The target is propanediol dehydratase from Syntrophomonadaceae, or possibly one domain of it.

Target sequence: MRDLTAKETLSIVVCHEDGESARQLAEYASRGIEEEHMPVLLLPVATGNSIELARLACETSLLAVGVGIDQQGSISLTHFQMPADKPVLHAPSGSDTRKARLMGGNAARLYKRIPFIFE

The binder is a nanobody, numbered sequentially rather than by an antibody scheme.

Starting sequence: QVQLQESGGGLVQAGGSLRLSCAAAGRGFTLIVVGWFRQAPGKEREFVGTMNLLRDSTYYADSVKGRFIISRDNAKNTVYLQMNSLKPEDTAVYYCAAVWLNEDGTSARLYWGQGTQVTVSS

This is the structural model for those sequences.
């Protein structure tokens, strides 16, 4: 039997709390990743702050890039090599779908090692 | 569906050792990442370390690096946290978090355990 788990985790991972707010932000972050031509895997969870969720996401990702999104609208982007408490980018609470989509695009840009886009 | 249970906590003197277990129960799932976190009273939950079961790799927070070792039993869906040279600052409730992939590999989910108390006395 082929190892099917390797294909699914060959993606940038977006880990998000379960709830309409965080789920919507995760969908928009996923669109941002896909617009940069990168695969994405969603990882829902009952609870967690954006920083710890980003850590678990990048550890799950074979591409070593993770995004964490919580119900307060905080979004964190990190890489496997970063210290666990120091995400590469951190958007404070209250992010909207535009900011989430931008963070997704920057997750893909982090993997590609090209400059981030800010707006 | 998926159940995680930490065990192995307790009271230990400073300088001592404990081994925590994170045992997963459920069928039709592949465990791919386990993370350990801890929370002391009045503090935010903090990262301790992770093991990626697909890459067989580990990563540790600086505060525990060299003292804590994550390992696994391949046959039992169990991951261990060996805690050596314990300090009073290690006193906390310890949680495991596990990432599971379903049988056909189409979705993943993250689950938290209930936690186990570790108390290090001086």
């Amino acid at each position: 039997m082929r190892d099917l788990t390797a294909k699914e985790t060959l993606s940038i991972v977006v880990c998000h709390e379960d709830g309409e707010s965080a789920r919507q932000l995760a969908e928009y972050a996923s669109r941002g990743i896909e617009e940069e031509h990168m695969p994405v895997l969603l990882l829902p969870v009952a609870t967690g702050n954006s920083i710890e969720l980003a850590r678990l996401a990048c550890e799950t990702s074979l591409l070593a890039v993770g995004v964490g999104i919580d119900q307060q609208g905080s979004i964190s982007l990190t890489h496997f090599q970063m210290p666990a408490d120091k995400p590469v980018l951190h958007a404070p609470s209250g992010s909207d779908t535009r900011k989430a989509r931008l963070m997704g695009g920057n997750a893909a840009r982090l993997y590609k090692r090209i400059p981030f886009i800010f707006e | 569906q998926v159940q995680l249970q930490e065990s192995g906590g307790g009271l230990v003197q400073a300088g001592g050792s404990l081994r925590l277990s994170c045992a997963a129960a459920g069928r039709g799932f592949t465990l791919i990442v386990v993370g350990w976190f801890r929370q002391a009273p009045g503090k935010e939950r903090e990262f301790v370390g992770t093991m990626n079961l697909l890459r067989d790799s580990t990563y540790y927070a600086d505060s525990v690096k060299g003292r804590f070792i994550i390992s696994r039993d391949n046959a039992k869906n169990t991951v261990y946290l060996q805690m050596n040279s314990l300090k009073p600052e290690d006193t906390a409730v310890y949680y495991c978090a596990a990432v599971w992939l379903n049988e056909d590999g189409t979705s993943a989910r993250l689950y938290w355990g209930q936690g186990t108390q570790v108390t290090v006395s001086s």

The site spans the target's helix from Glu52 to Thr60, a strand from Leu41 to Val45, the N-terminal segment, and loops around Asp18 and Met82. Every structure and effect here is predicted; none comes from measurement. Each mutant is built on and compared with the baseline, the best design so far.

## Positions 55 and 108

With lysine in place of Arg55 in CDR2 and leucine in place of Ala108 in CDR3, predicted affinity falls sharply. Binder Arg55 hydrogen-bonds to the backbone of target Glu59 and rests against Leu62, while Ala108 grazes the target strand. The mutant cannot be placed reliably, and either change could be responsible.

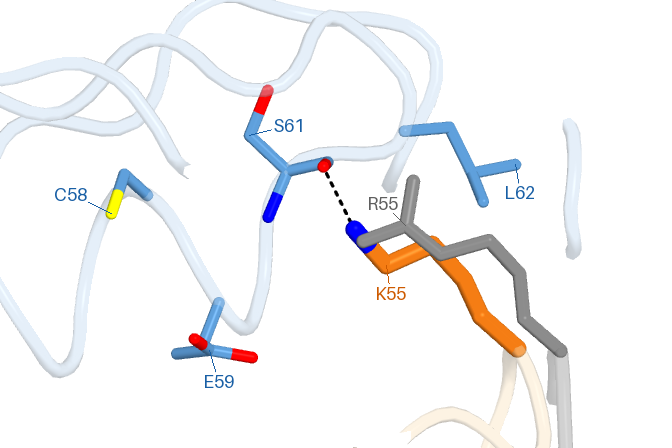
Lysine in place of Arg55 near target Glu59 and Leu62, with the old side chain gray, the new one orange and target residues blue. Here and below, any dashes link polar atoms that lie close in one sampled model; some don't hold up in repeat predictions, and the text doesn't count them.

## Positions 100 and 101

Phenylalanine in place of Trp100 and alanine in place of Leu101, both in CDR3, are together predicted to improve binding greatly. Position 100 has no lasting target contact either way, and alanine gives up leucine's packing against target Thr5 and Glu8. The contacts do not explain the gain, though smaller side chains may let the loop settle better. This mutant becomes the baseline.

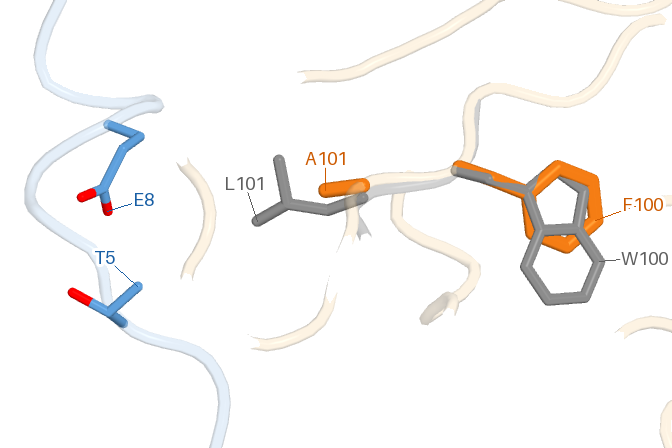
Phenylalanine in place of Trp100 and alanine in place of Leu101, with target Thr5 and Glu8.

## Position 54

Arginine in place of Leu54 in CDR2 comes out behind in the prediction. Leucine only brushes target Thr9, whereas arginine hydrogen-bonds to Thr9 and the Thr60 backbone and lies against Leu62. Binder Asn52 also gains a bond to target Glu59. However, binder Val33 loses its packing on Thr60, and binder Leu110 its backbone bond to Pro44. Accommodating the long side chain may disturb the wider fit.

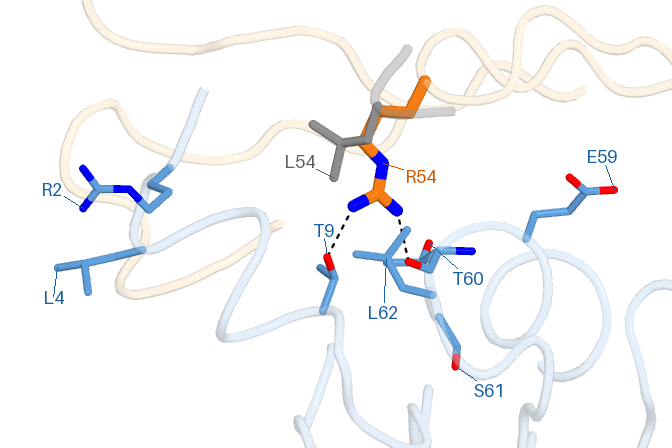
Arginine in place of Leu54, with target Thr9, Thr60 and Leu62.

## Position 107

Predicted affinity decreases steeply with arginine in place of Ser107 in CDR3. Serine makes no persistent target contact, yet the mutant has no dependable binding pose. The cause is unclear, but may involve the loop's shape.

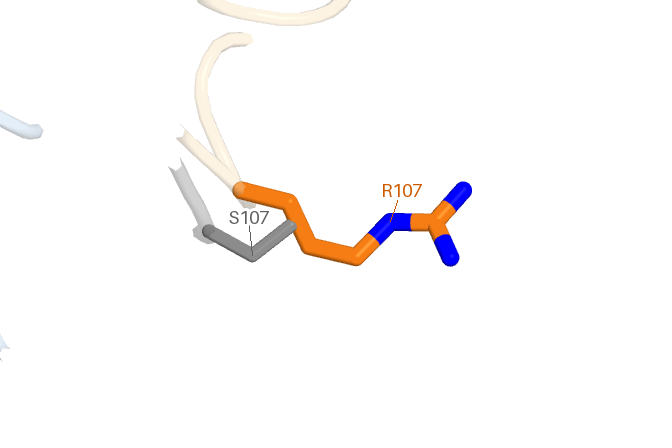
Arginine in place of Ser107, with no target residue near enough to draw.

## Position 53

Glutamine in place of Leu53 in CDR2 is predicted to be very harmful. Neither side chain holds a target contact. Elsewhere, binder Leu54 picks up target Leu62, and binder Trp112 loses target Leu56. The nonpolar leucine may help organize CDR2.

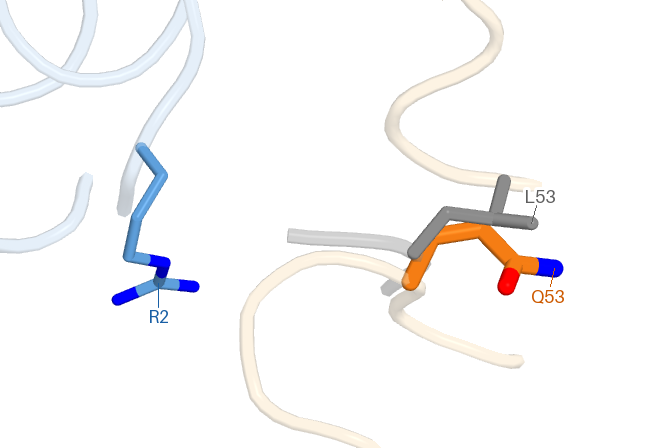
Glutamine in place of Leu53, with target Arg2.

## Positions 50 and 109

Leucine in place of both Thr50 in CDR2 and Arg109 in CDR3 is predicted to impair binding severely. Threonine hydrogen-bonds to target Glu59, while arginine forms a salt bridge with target Asp18 and packs against Pro44. Leucine can supply neither polar bond, which plausibly explains why no reliable pose emerges, though the two losses cannot be separated.

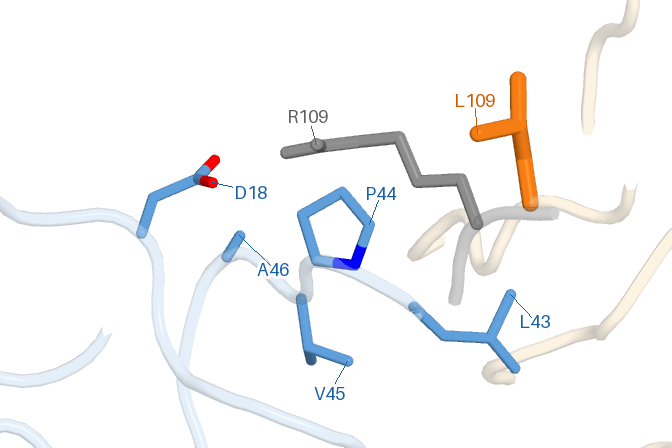
Leucine in place of Arg109, with target Asp18 and Pro44.

## Positions 33 and 54

With glutamine in place of Val33 in CDR1 and methionine in place of Leu54, the mutant comes out far behind in the prediction. Valine sits against target Glu59 and Thr60, and leucine skims Thr9. A longer, polar residue at 33 might crowd the helix, but the pose is too uncertain to tell.

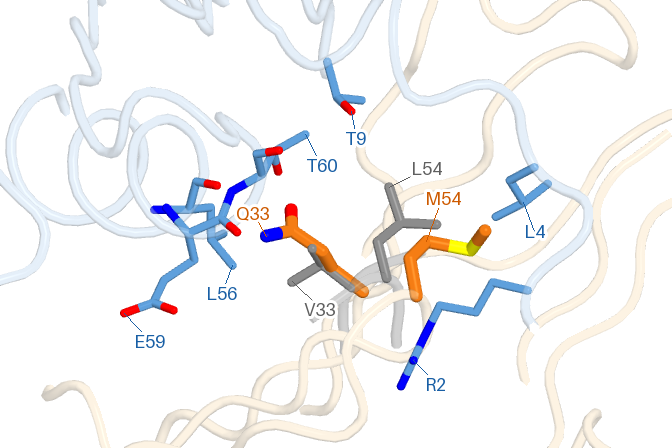
Glutamine in place of Val33 and methionine in place of Leu54, overlaid on the baseline pose near target Thr9, Glu59 and Thr60.

## Position 35

Valine in place of Gly35 in CDR1 makes predicted affinity fall a long way. Glycine lies just within reach of target Leu56, and the mutant finds no convincing pose. There is probably no room for a branched side chain here.

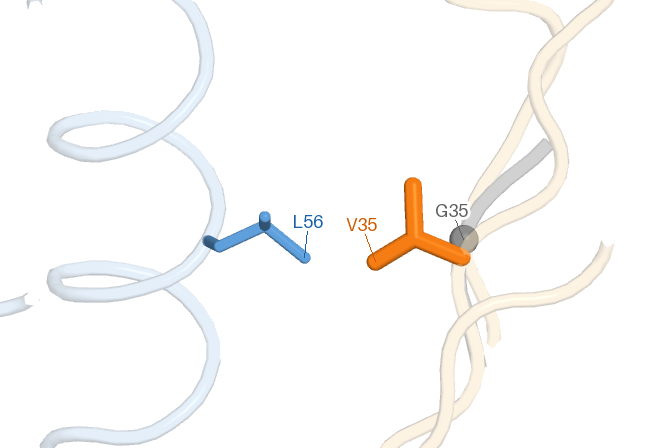
Valine in place of Gly35, with target Leu56.

## Positions 101 and 103

Leucine in place of Ala101 and arginine in place of Glu103, both in CDR3, are predicted to be harmful. Neither baseline residue engages the target steadily, whereas leucine regains target Thr5 and arginine reaches Met1. The added contact does not pay. That fits a preference for alanine at 101, although the charge reversal at 103 could also be the cause.

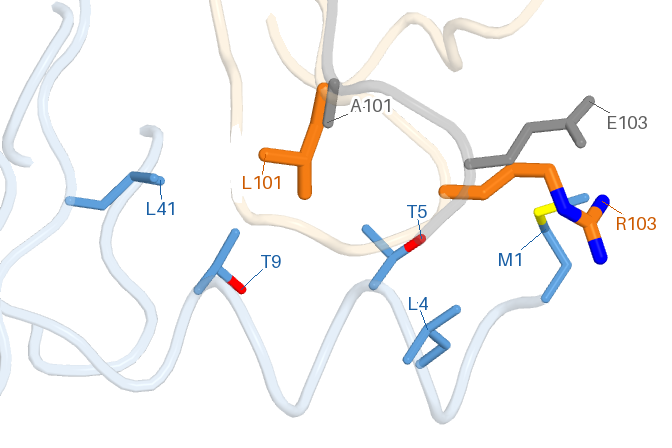
Leucine in place of Ala101 and arginine in place of Glu103, with target Met1 and Thr5.

## Positions 31 and 56

Given isoleucine in place of Leu31 in CDR1 and arginine in place of Asp56 in CDR2, predicted affinity decreases greatly. Neither position contacts the target consistently before or after, and binder Arg55 actually gains a salt bridge to target Glu59. The contacts leave this result unexplained.

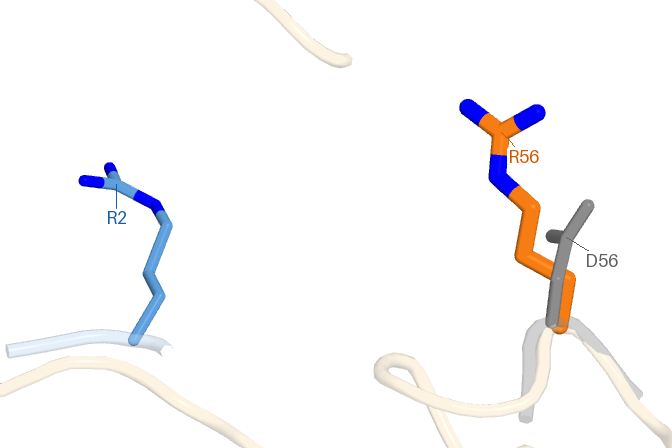
Arginine in place of Asp56, with target Arg2.

## Position 110

Glycine in place of Leu110 in CDR3 is predicted to be harmless, leaving binding about level. Leucine's packing against target Leu43, Val45 and Leu56 disappears, but the backbone hydrogen bond to Pro44 survives, since it needs no side chain. Binder Phe37 and Trp112 lose target Leu56, while binder Val99 moves onto it, perhaps compensating. The baseline keeps leucine.

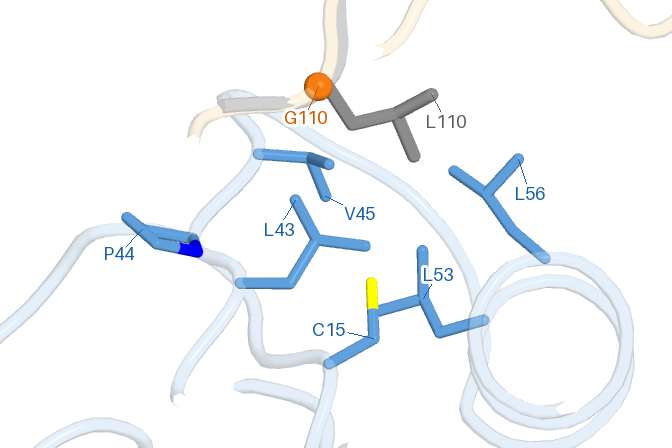
Glycine in place of Leu110, with target Leu43, Pro44, Val45 and Leu56.

## Positions 56 and 105

Leucine in place of Asp56 with methionine in place of Gly105 in CDR3 is predicted to impair binding heavily. Position 56 stays clear of the target. Glycine grazes target Glu8, whereas methionine packs against Leu4 and Thr5. The salt bridge from binder Arg55 to target Glu59 reappears, again without rescuing the mutant. Asp56 or the flexible Gly105 may support loop shape, but neither is tested alone.

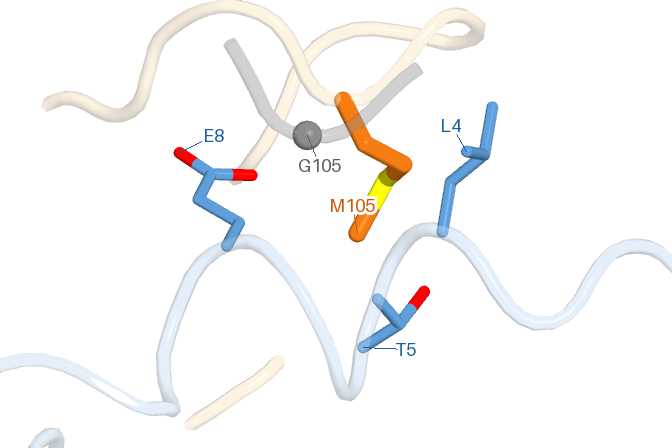
Methionine in place of Gly105, with target Leu4, Thr5 and Glu8.

## Position 59

With arginine in place of Tyr59 in CDR2, predicted affinity rises. Tyrosine makes only glancing contacts in the baseline. Arginine forms a salt bridge with target Glu59, hydrogen-bonds to the backbones of Phe80 and Met82, and packs against Phe80. Its positively charged tip can donate several hydrogen bonds, suiting a carboxylate flanked by backbone carbonyls, and this apparently outweighs repulsion from nearby target Arg55. This mutant becomes the baseline.

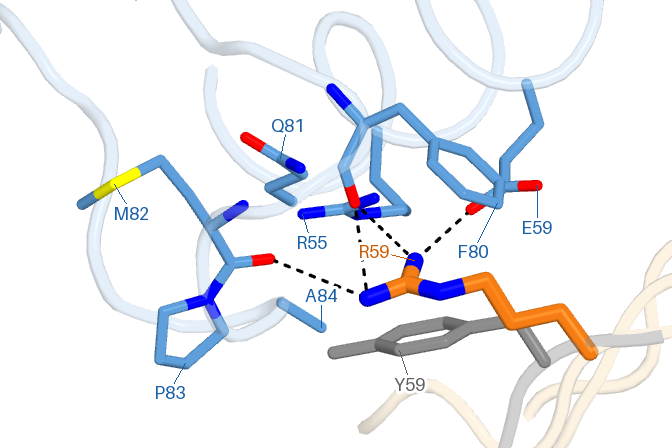
Arginine in place of Tyr59, with target Arg55, Glu59, Phe80 and Met82.

## Position 32

Tyrosine in place of Ile32 in CDR1 is predicted to be strongly harmful. Isoleucine packs against target Leu4, while tyrosine meets Thr9 instead. The larger ring seems to trade a good nonpolar match for a poorer one.

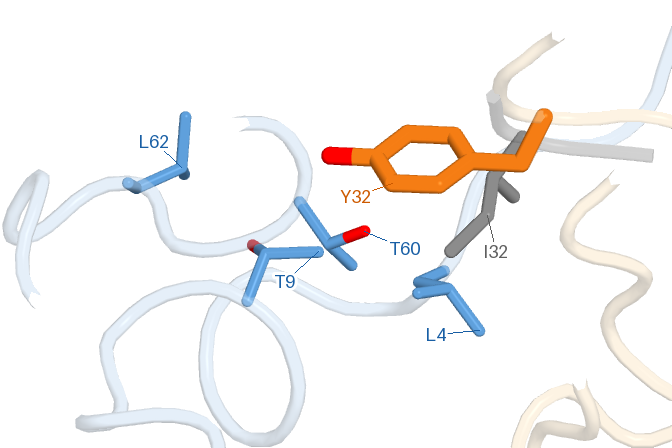
Tyrosine in place of Ile32, with target Leu4 and Thr9.

## Positions 50 and 54

Glycine in place of Thr50 plus valine in place of Leu54 comes out far behind in the prediction. Glycine loses threonine's hydrogen bond and packing with target Glu59. Leu54, which now rests on target Leu4 and Thr9, gives way to a valine touching Ala6 and Leu62. Both mutants lacking the Thr50 hydroxyl fare poorly, suggesting that it matters, though each carries a second mutation.

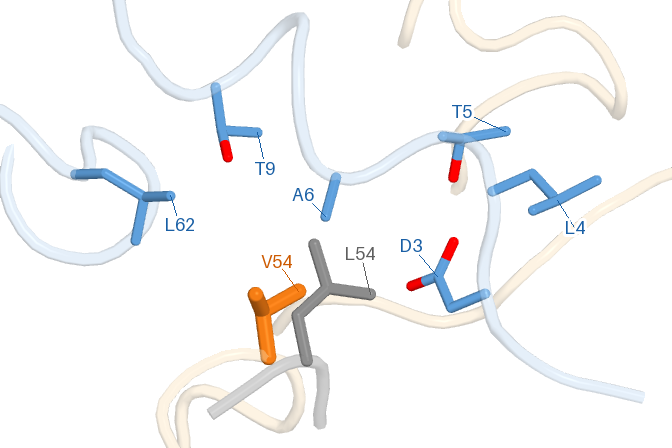
Valine in place of Leu54, with target Leu4, Ala6, Thr9 and Leu62.

## Positions 53 and 59

Predicted affinity falls sharply with phenylalanine in place of Leu53 and tyrosine in place of Arg59. Position 53 still has no stable target contact. Tyrosine forfeits arginine's bonds to target Glu59, Phe80 and Met82, likely explaining part of the drop. Binder Leu54 also gains target Leu62 and binder Ala97 loses target Leu56, echoing the shift with glutamine at 53, so phenylalanine may contribute too.

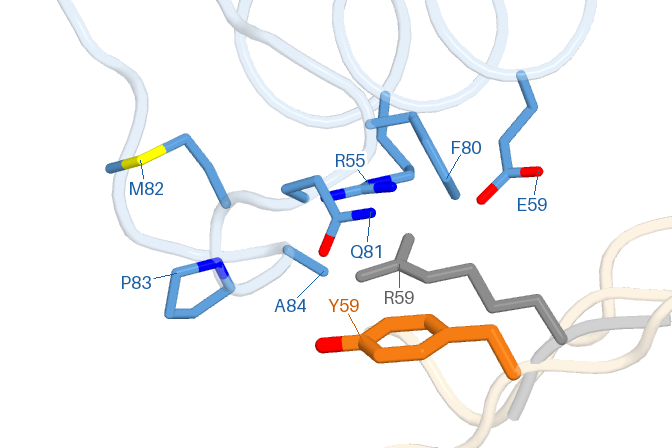
Tyrosine in place of Arg59, with target Glu59, Phe80 and Met82.

## The resulting design

The best design carries Arg59, Phe100 and Ala101. It comes out far ahead of the start in the prediction, with a confidently modelled interface.

Final sequence: QVQLQESGGGLVQAGGSLRLSCAAAGRGFTLIVVGWFRQAPGKEREFVGTMNLLRDSTRYADSVKGRFIISRDNAKNTVYLQMNSLKPEDTAVYYCAAVFANEDGTSARLYWGQGTQVTVSS

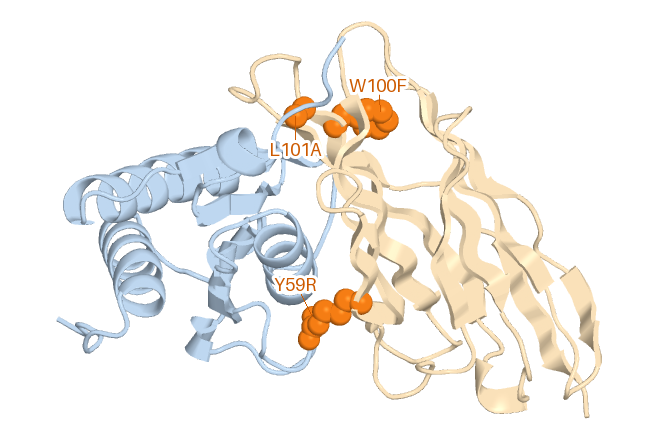
The whole final complex, with the target pale blue, the binder pale orange and side chains that differ from the start as orange spheres.

The predictions favor hydrogen-bond donors around target Glu59: binder Thr50, Asn52 and especially Arg59, which also reaches the neighboring loop backbone. Binder Arg45 and Arg109 pair with target Glu52 and Asp18. Nonpolar Phe37, Ala97 and Trp112 cover target Leu56, Phe47 lies against target Arg55 and Ala84, and Val99 meets Leu43. At binder position 110, the side chain appears dispensable with the backbone bond retained.

They also favor compact nonpolar residues at binder positions 32 and 33, glycine at 35, leucine at 53 and 54, and the smaller Phe100 and Ala101 pair. They argue against adding bulk merely to reach the target's N-terminal segment, stripping polar partners from its acidic residues, or assuming that a loop residue without target contacts, such as Ser107, is free to change.